Researcher: The target is UPF0102 protein A2Y22_02445 from Eubacteriales: MNKRKIGGEAEEVAAKYLESKGYKIVEKNYNCSFGEIDIIARKDGFFIFIEVKYRRDLSYGYPVEAVTYSKQKVIRKVATLYIKHKNLIFEKNFRFDVVGILGELEFPTISLIENAF

The starting nanobody, numbered sequentially, is: QVQLQESGGGTVQPGGSLKLSCSAAPEIISGINRMGWFRQAPGQEREFVAGIYADSSYTYYADSVKGRFTISRDNAMNAVYLQMNSVKAEDTAVYYCAAKTLRTSSSTRTVTRYWGQGTQVTVSS

The predicted pose of the binder on its target:
């Protein structure tokens, strides 16, 4: 199974989890020349830009799901373009969340970090 | 020590129903992230059956049991159940309760997986 198929399955697991938490999915896999955002959703008056991080093997302790500063900058640039492209400049509430998906995709452990950066 | 305890296994006729129960030991309850059921027939690999999230009502199923089995939980008792309806011969297996816990300490996450000892379900005429 290639990395793109595994990444797509992890993103779908994340999307279904987020829906179960009251998120309304707006768009998945938004791309532009600067990079991509995995999931875009709304909840509680926010537009939320979501990074999905997947780790398959979890036998021992591992770092809390963090997004590198370099990746944060990319995500912020792509989000800025999204806001302009979709005419959302008058929206007041934006945030960036991280979903961690851990282990087998059939029976994963999932974590959600709101306002991750 | 037994961390997950299954009950409710037995013999059931094709088309019949059976309800399995699993209870989690008090020492793992606060960390539970996922609970679910797996099964293993003789000569087969253990396969996923159904799962439920600890922090929402979302349930999910293997294709082979969708529409026939329902997973549920009792948050107050930290128990999970598998209602098996319209059972078929291919449902004959040892059924295992499973849990995953997630703990965060000092910016490190630890996942621990627990299995029950299993309970036999036999579908026969």
């Amino acid at each position: 199974m290639n990395k793109r198929k595994i990444g797509g399955e992890a993103e779908e697991v994340a999307a279904k989890y987020l829906e179960s938490k009251g998120y309304k999915i707006v768009e998945k896999n938004y791309n532009c020349s600067f990079g991509e955002i995995d999931i875009i959703a709304r909840k509680d008056g926010f537009f939320i830009f979501i990074e999905v991080k997947y780790r398959r093997d979890l036998s021992y302790g591992y770092p809390v799901e963090a997004v590198t500063y370099s990746k944060q900058k990319v995500i912020r640039k792509v989000a800025t373009l999204y806001i302009k492209h979709k005419n959302l400049i008058f929206e007041k509430n934006f945030r960036f969340d991280v979903v961690g998906i851990l282990g087998e995709l059939e029976f994963p452990t999932i974590s959600l970090i709101e306002n991750a950066f | 020590q037994v961390q997950l305890q299954e009950s409710g296994g037995g013999t059931v006729q094709p088309g019949g129903s059976l309800k399995l129960s699993c209870s989690a030991a008090p020492e793992i309850i606060s960390g539970i992230n996922r609970m679910g059921w797996f099964r293993q027939a003789p000569g087969q690999e253990r396969e996923f059956v159904a799962g439920i999230y600890a922090d929402s009502s979302y349930t999910y199923y293997a294709d082979s049991v969708k529409g026939r089995f329902t997973i549920s939980r009792d948050n107050a008792m930290n128990a999970v159940y598998l209602q098996m309806n319209s059972v078929k011969a291919e449902d004959t297996a040892v059924y295992y309760c499973a849990a995953k816990t997630l703990r965060t300490s000092s910016s490190t996450r630890t996942v621990t997986r627990y299995w029950g000892q299993g309970t036999q379900v036999t579908v026969s005429s």

Modeller: All structures and binding outcomes here are computed, not measured.

Researcher: Can swapping the binder's glycine 36 to serine, leucine 102 to threonine and arginine 109 to tyrosine be considered beneficial?

Modeller: No, it is predicted to be very detrimental. In the starting baseline, CDR3's Arg109 forms a salt bridge with target Glu65, and Leu102 rests against target Thr109. Tyrosine cannot supply that charge, but with no reliable pose, blame is uncertain.

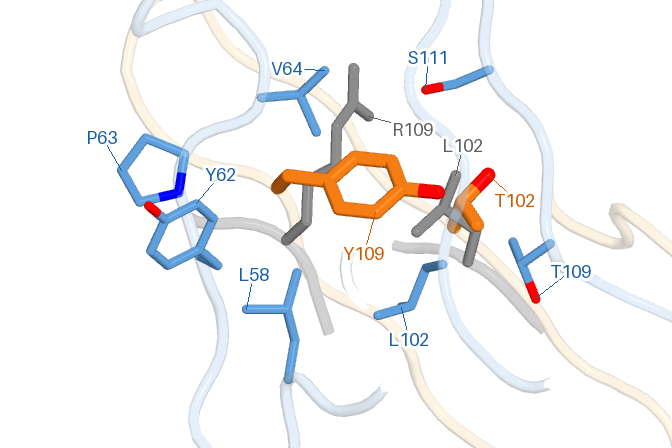
Arginine 109 to tyrosine and leucine 102 to threonine near target Tyr62 and Thr109, with old side chains gray, new ones orange and target residues blue. Here and below, any dashes link polar atoms that lie close in one sampled model; some don't hold up in repeat predictions, and the text doesn't count them.

Researcher: With serine 56 to tyrosine and arginine 109 to valine, is binding stronger or weaker?

Modeller: Much weaker, by prediction, with no dependable placement. CDR2's small Ser56 hydrogen-bonds to target Ser20, where a ring may crowd, while valine lacks arginine's reach and charge.

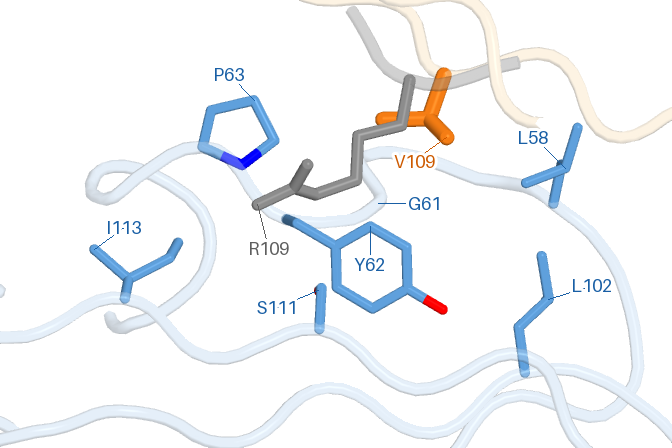
Arginine 109 to valine near target Tyr62.

Researcher: What would you expect from aspartate 55 to asparagine with leucine 102 to phenylalanine?

Modeller: Expect far weaker binding. CDR2's Asp55 hydrogen-bonds to target Tyr17 and pairs with target Lys21. Asparagine keeps the shape without the charge, and phenylalanine adds bulk. Either might explain why the pose becomes uncertain.

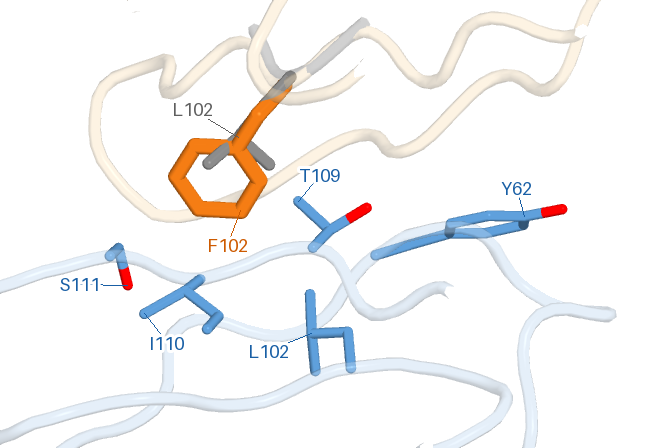
Leucine 102 to phenylalanine near target Thr109.

Researcher: Is tyrosine 53 to leucine, aspartate 55 to tyrosine and tyrosine 58 to histidine a downgrade?

Modeller: Yes, a large predicted downgrade, without a trustworthy pose. Tyr53 lies against target Tyr17 and Ile110, and Tyr58 against target Lys16 and Ser20. Shrinking both while removing Asp55's charge plausibly unseats CDR2 from the target helix.

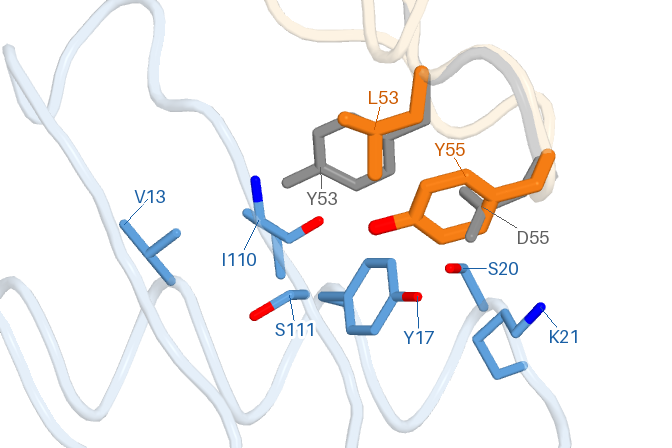
Aspartate 55 to tyrosine and tyrosine 53 to leucine, overlaid on the baseline pose near target Tyr17 and Lys21.

Researcher: With serine 107 to lysine and arginine 109 to proline, does the binder hold on differently?

Modeller: Yes, it loses much of its modelled hold, and no clear pose emerges. These positions make backbone hydrogen bonds with target Val64 and Tyr62, respectively. Proline lacks an amide hydrogen and restricts the backbone, which could disrupt that pairing.

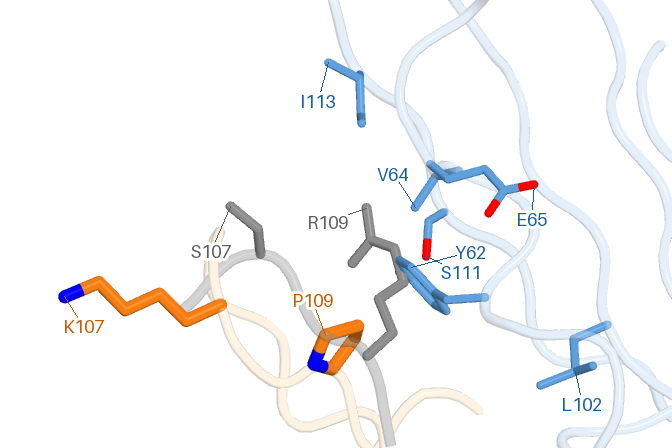
Arginine 109 to proline and serine 107 to lysine near target Tyr62 and Val64.

Researcher: Is tyrosine 53 to phenylalanine with threonine 112 to tyrosine beneficial?

Modeller: No, it is predicted to be strongly detrimental, leaving the placement unresolved. Position 53 loses only a hydroxyl, and CDR3's Thr112 has no lasting target contact, so the contacts don't explain this.

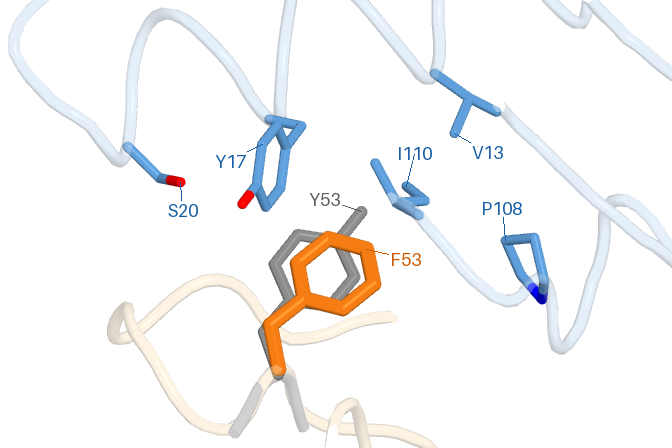
Tyrosine 53 to phenylalanine near target Tyr17 and Ile110.

Researcher: Stronger or weaker with glycine 36 to asparagine, aspartate 55 to alanine and tyrosine 60 to phenylalanine?

Modeller: Far weaker in the prediction, with no settled pose. Gly36 and Tyr60 only graze the target loop around Phe107. Alanine removes Asp55's polar interactions, and asparagine may not fit glycine's space.

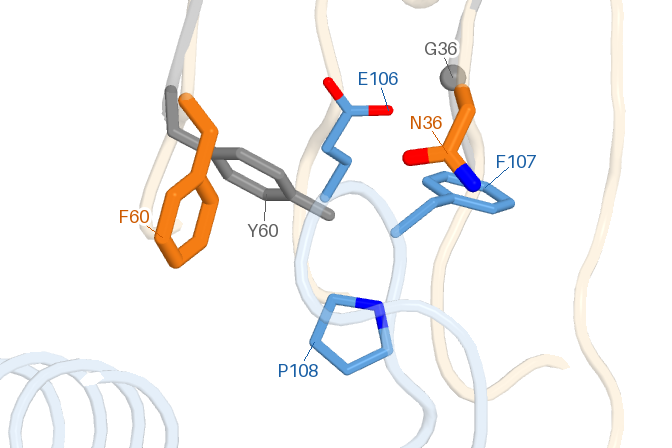
Tyrosine 60 to phenylalanine and glycine 36 to asparagine, overlaid on the baseline pose near target Phe107.

Researcher: What about tyrosine 53 to phenylalanine, serine 107 to glycine and threonine 108 to isoleucine?

Modeller: Expect stronger binding; this becomes the baseline. Phe53 still meets target Tyr17 and Ile110, Gly107 keeps the backbone bond to target Val64, and Ile108 still covers target Gly61 and Tyr62. The binder's Lys100 replaces its Leu102 against target Thr109. Greasier side chains may suit these surfaces, though no swap earns individual credit. Phenylalanine's tolerance here casts suspicion on Tyr112 earlier.

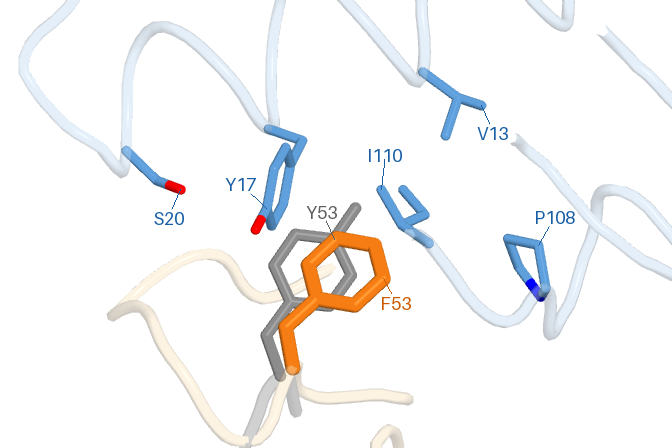
Tyrosine 53 to phenylalanine beside target Tyr17, Pro108 and Ile110.

Researcher: Is glycine 36 to asparagine, leucine 102 to phenylalanine and threonine 104 to tyrosine a downgrade?

Modeller: Yes, a steep computed downgrade, lacking a credible pose. All three positions only skim the target, Thr104 at target Val64. Each swap adds bulk, perhaps more than the interface or binder can accommodate.

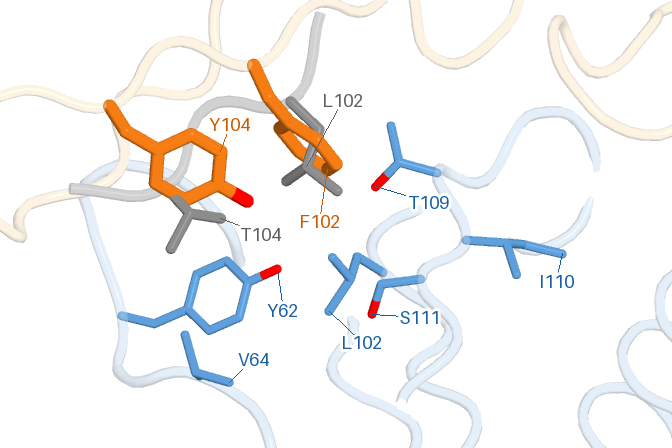
Threonine 104 to tyrosine and leucine 102 to phenylalanine, overlaid on the baseline pose near target Val64 and Thr109.

Researcher: Does phenylalanine 53 to isoleucine with tyrosine 60 to phenylalanine change the hold?

Modeller: Yes, the predicted hold drops sharply and the placement is unclear. Branched isoleucine may fit target Tyr17 and Ile110 less well than a flat ring. Tyr60, now against target Glu106, also loses its hydroxyl.

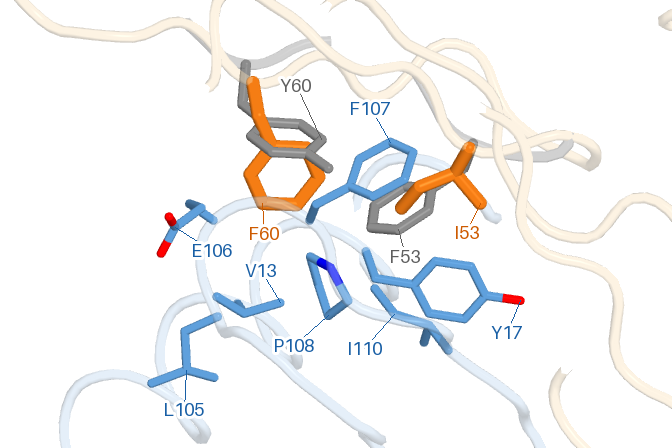
Tyrosine 60 to phenylalanine and phenylalanine 53 to isoleucine near target Glu106 and Tyr17.

Researcher: Is aspartate 55 to leucine, serine 57 to glycine and leucine 102 to isoleucine beneficial?

Modeller: No, it is modelled as very detrimental, with no convincing pose. Leucine cannot pair with target Lys21, and glycine may loosen CDR2 beside target Ser20. Position 102's contacts are too faint to judge.

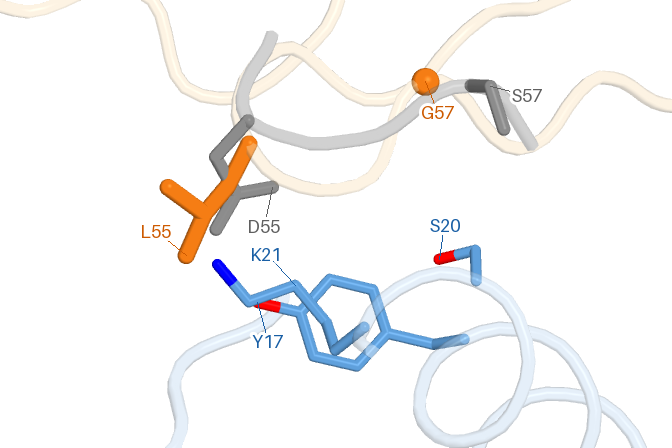
Aspartate 55 to leucine and serine 57 to glycine, overlaid on the baseline pose near target Ser20 and Lys21.

Researcher: Stronger or weaker with arginine 34 to asparagine and serine 57 to proline?

Modeller: Stronger, by prediction, and both carry forward. In CDR1, Asn34 touches target Pro108 less than arginine does, but retains the hydrogen bond to its backbone and the contact with target Phe107. Pro57 settles against target Ser20, possibly stiffening CDR2, and Tyr58 reaches target Tyr17. Arg109's salt bridge disappears, so it seems dispensable.

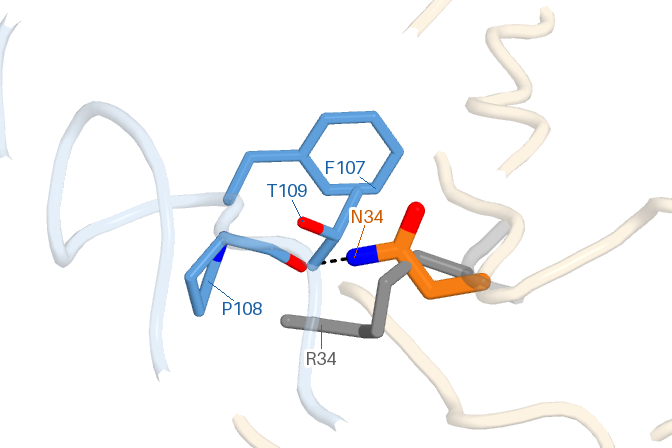
Arginine 34 to asparagine beside target Phe107 and Pro108.

Researcher: What would you expect from asparagine 33 to alanine, tyrosine 58 to glutamine and arginine 109 to tyrosine?

Modeller: Expect roughly unchanged binding, so the baseline stays. Ala33 loses asparagine's hydrogen bond to target Ile110's backbone, while Gln58 gains one to target Tyr17's. Tyr109 keeps the backbone pairing with target Tyr62, touches target Leu102 and hydrogen-bonds to target Ser111. Gains and losses may cancel.

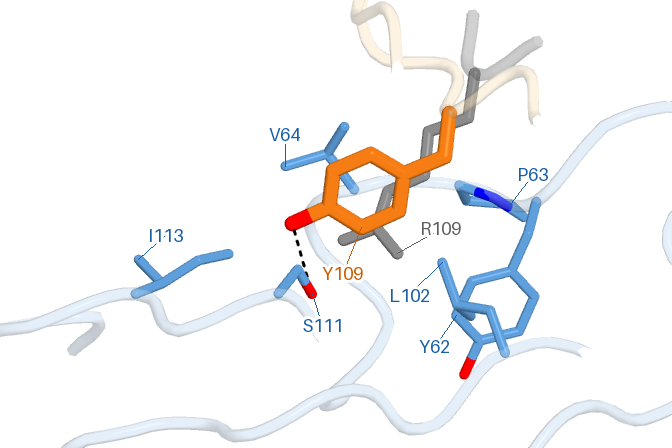
Arginine 109 to tyrosine among target Tyr62, Val64, Leu102 and Ser111.

Researcher: Is glycine 31 to serine, threonine 59 to alanine and arginine 113 to glutamine a downgrade?

Modeller: No, a predicted upgrade, and the new baseline. CDR3's Gln113 trades a salt bridge with target Glu104 for contact with target Phe107, and Tyr60 gains a hydrogen bond to target Glu106's backbone. Positions 31 and 59 make no persistent target contact but might help indirectly.

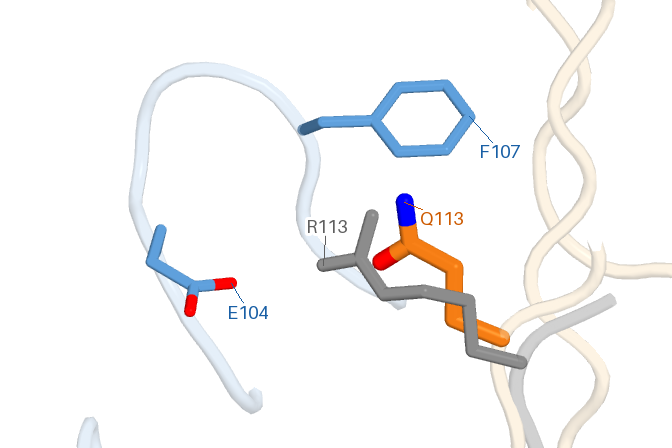
Arginine 113 to glutamine near target Glu104 and Phe107.

Researcher: Does the hold change with asparagine 34 to lysine, alanine 98 to methionine and leucine 102 to tyrosine?

Modeller: Yes, it weakens greatly in the model, with no reliable pose. Asn34 and Ala98 border target Phe107, and Leu102 meets target Thr109. Crowding is plausible at 98 or 102, less so at 34, which accommodates arginine.

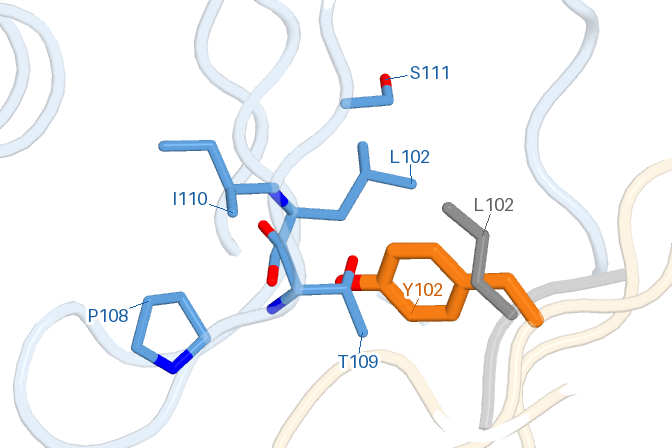
Leucine 102 to tyrosine, overlaid on the baseline pose near target Thr109.

Researcher: Is asparagine 34 to phenylalanine with lysine 100 to isoleucine beneficial?

Modeller: No, it is predicted to be severely detrimental, and the pose is indeterminate. Lys100 pairs with target Glu104 and hydrogen-bonds to target Phe107's backbone, while Asn34 bonds to target Pro108's. Nonpolar replacements probably leave these partners unsatisfied.

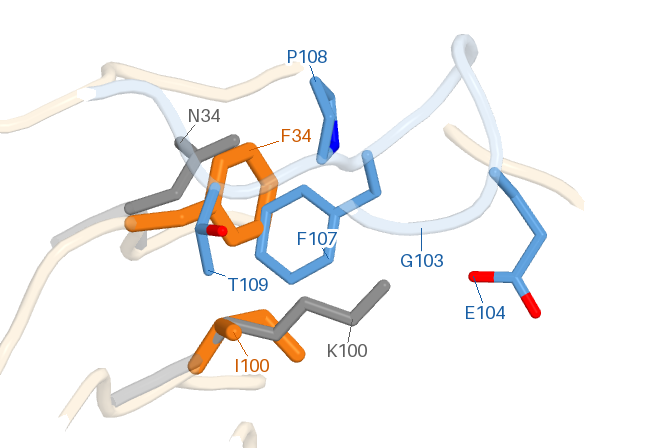
Lysine 100 to isoleucine and asparagine 34 to phenylalanine, overlaid on the baseline pose near target Glu104 and Pro108.

Researcher: Which design is best overall?

Modeller: The baseline carrying Ser31, Asn34, Phe53, Pro57, Ala59, Gly107, Ile108 and Gln113, predicted to bind far better than the start: QVQLQESGGGTVQPGGSLKLSCSAAPEIISSINNMGWFRQAPGQEREFVAGIFADSPYAYYADSVKGRFTISRDNAMNAVYLQMNSVKAEDTAVYYCAAKTLRTSSGIRTVTQYWGQGTQVTVSS

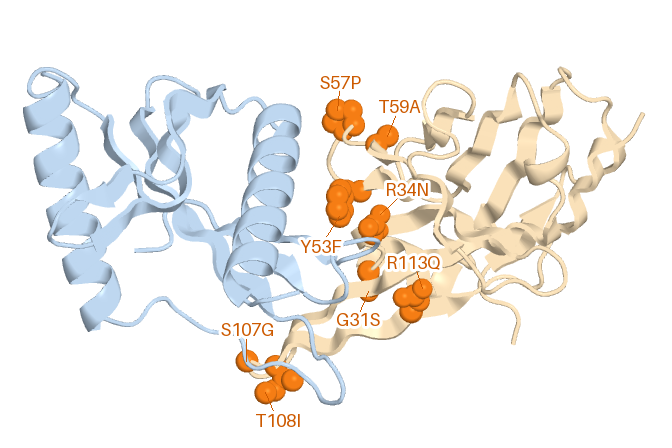
The final complex, target pale blue and binder pale orange, with changed side chains as orange spheres.

Researcher: What does this target want from a binder?

Modeller: The predictions favor surrounding target Phe107 with the binder's Phe38, small Ala98 and Gln113, with polar Asn34 and Lys100 bonding to that loop's backbone and Lys100 pairing with target Glu104. Along the target helix, they favor an acidic binder residue at 55 for Lys21, with Ser56 and Pro57 facing Ser20. Nearby, binder position 53 suits an aromatic ring. CDR3 positions 107 and 109 should keep their backbone bonds to target Val64 and Tyr62, with hydrophobic Ile108 between them; charge at 109 appears optional.

They discourage neutralizing the binder's Asp55 or Lys100, enlarging Gly36 or Ala98, replacing Leu102, removing Tyr60's hydroxyl, or putting proline at 109. Every trial combines swaps, so these preferences remain inferences.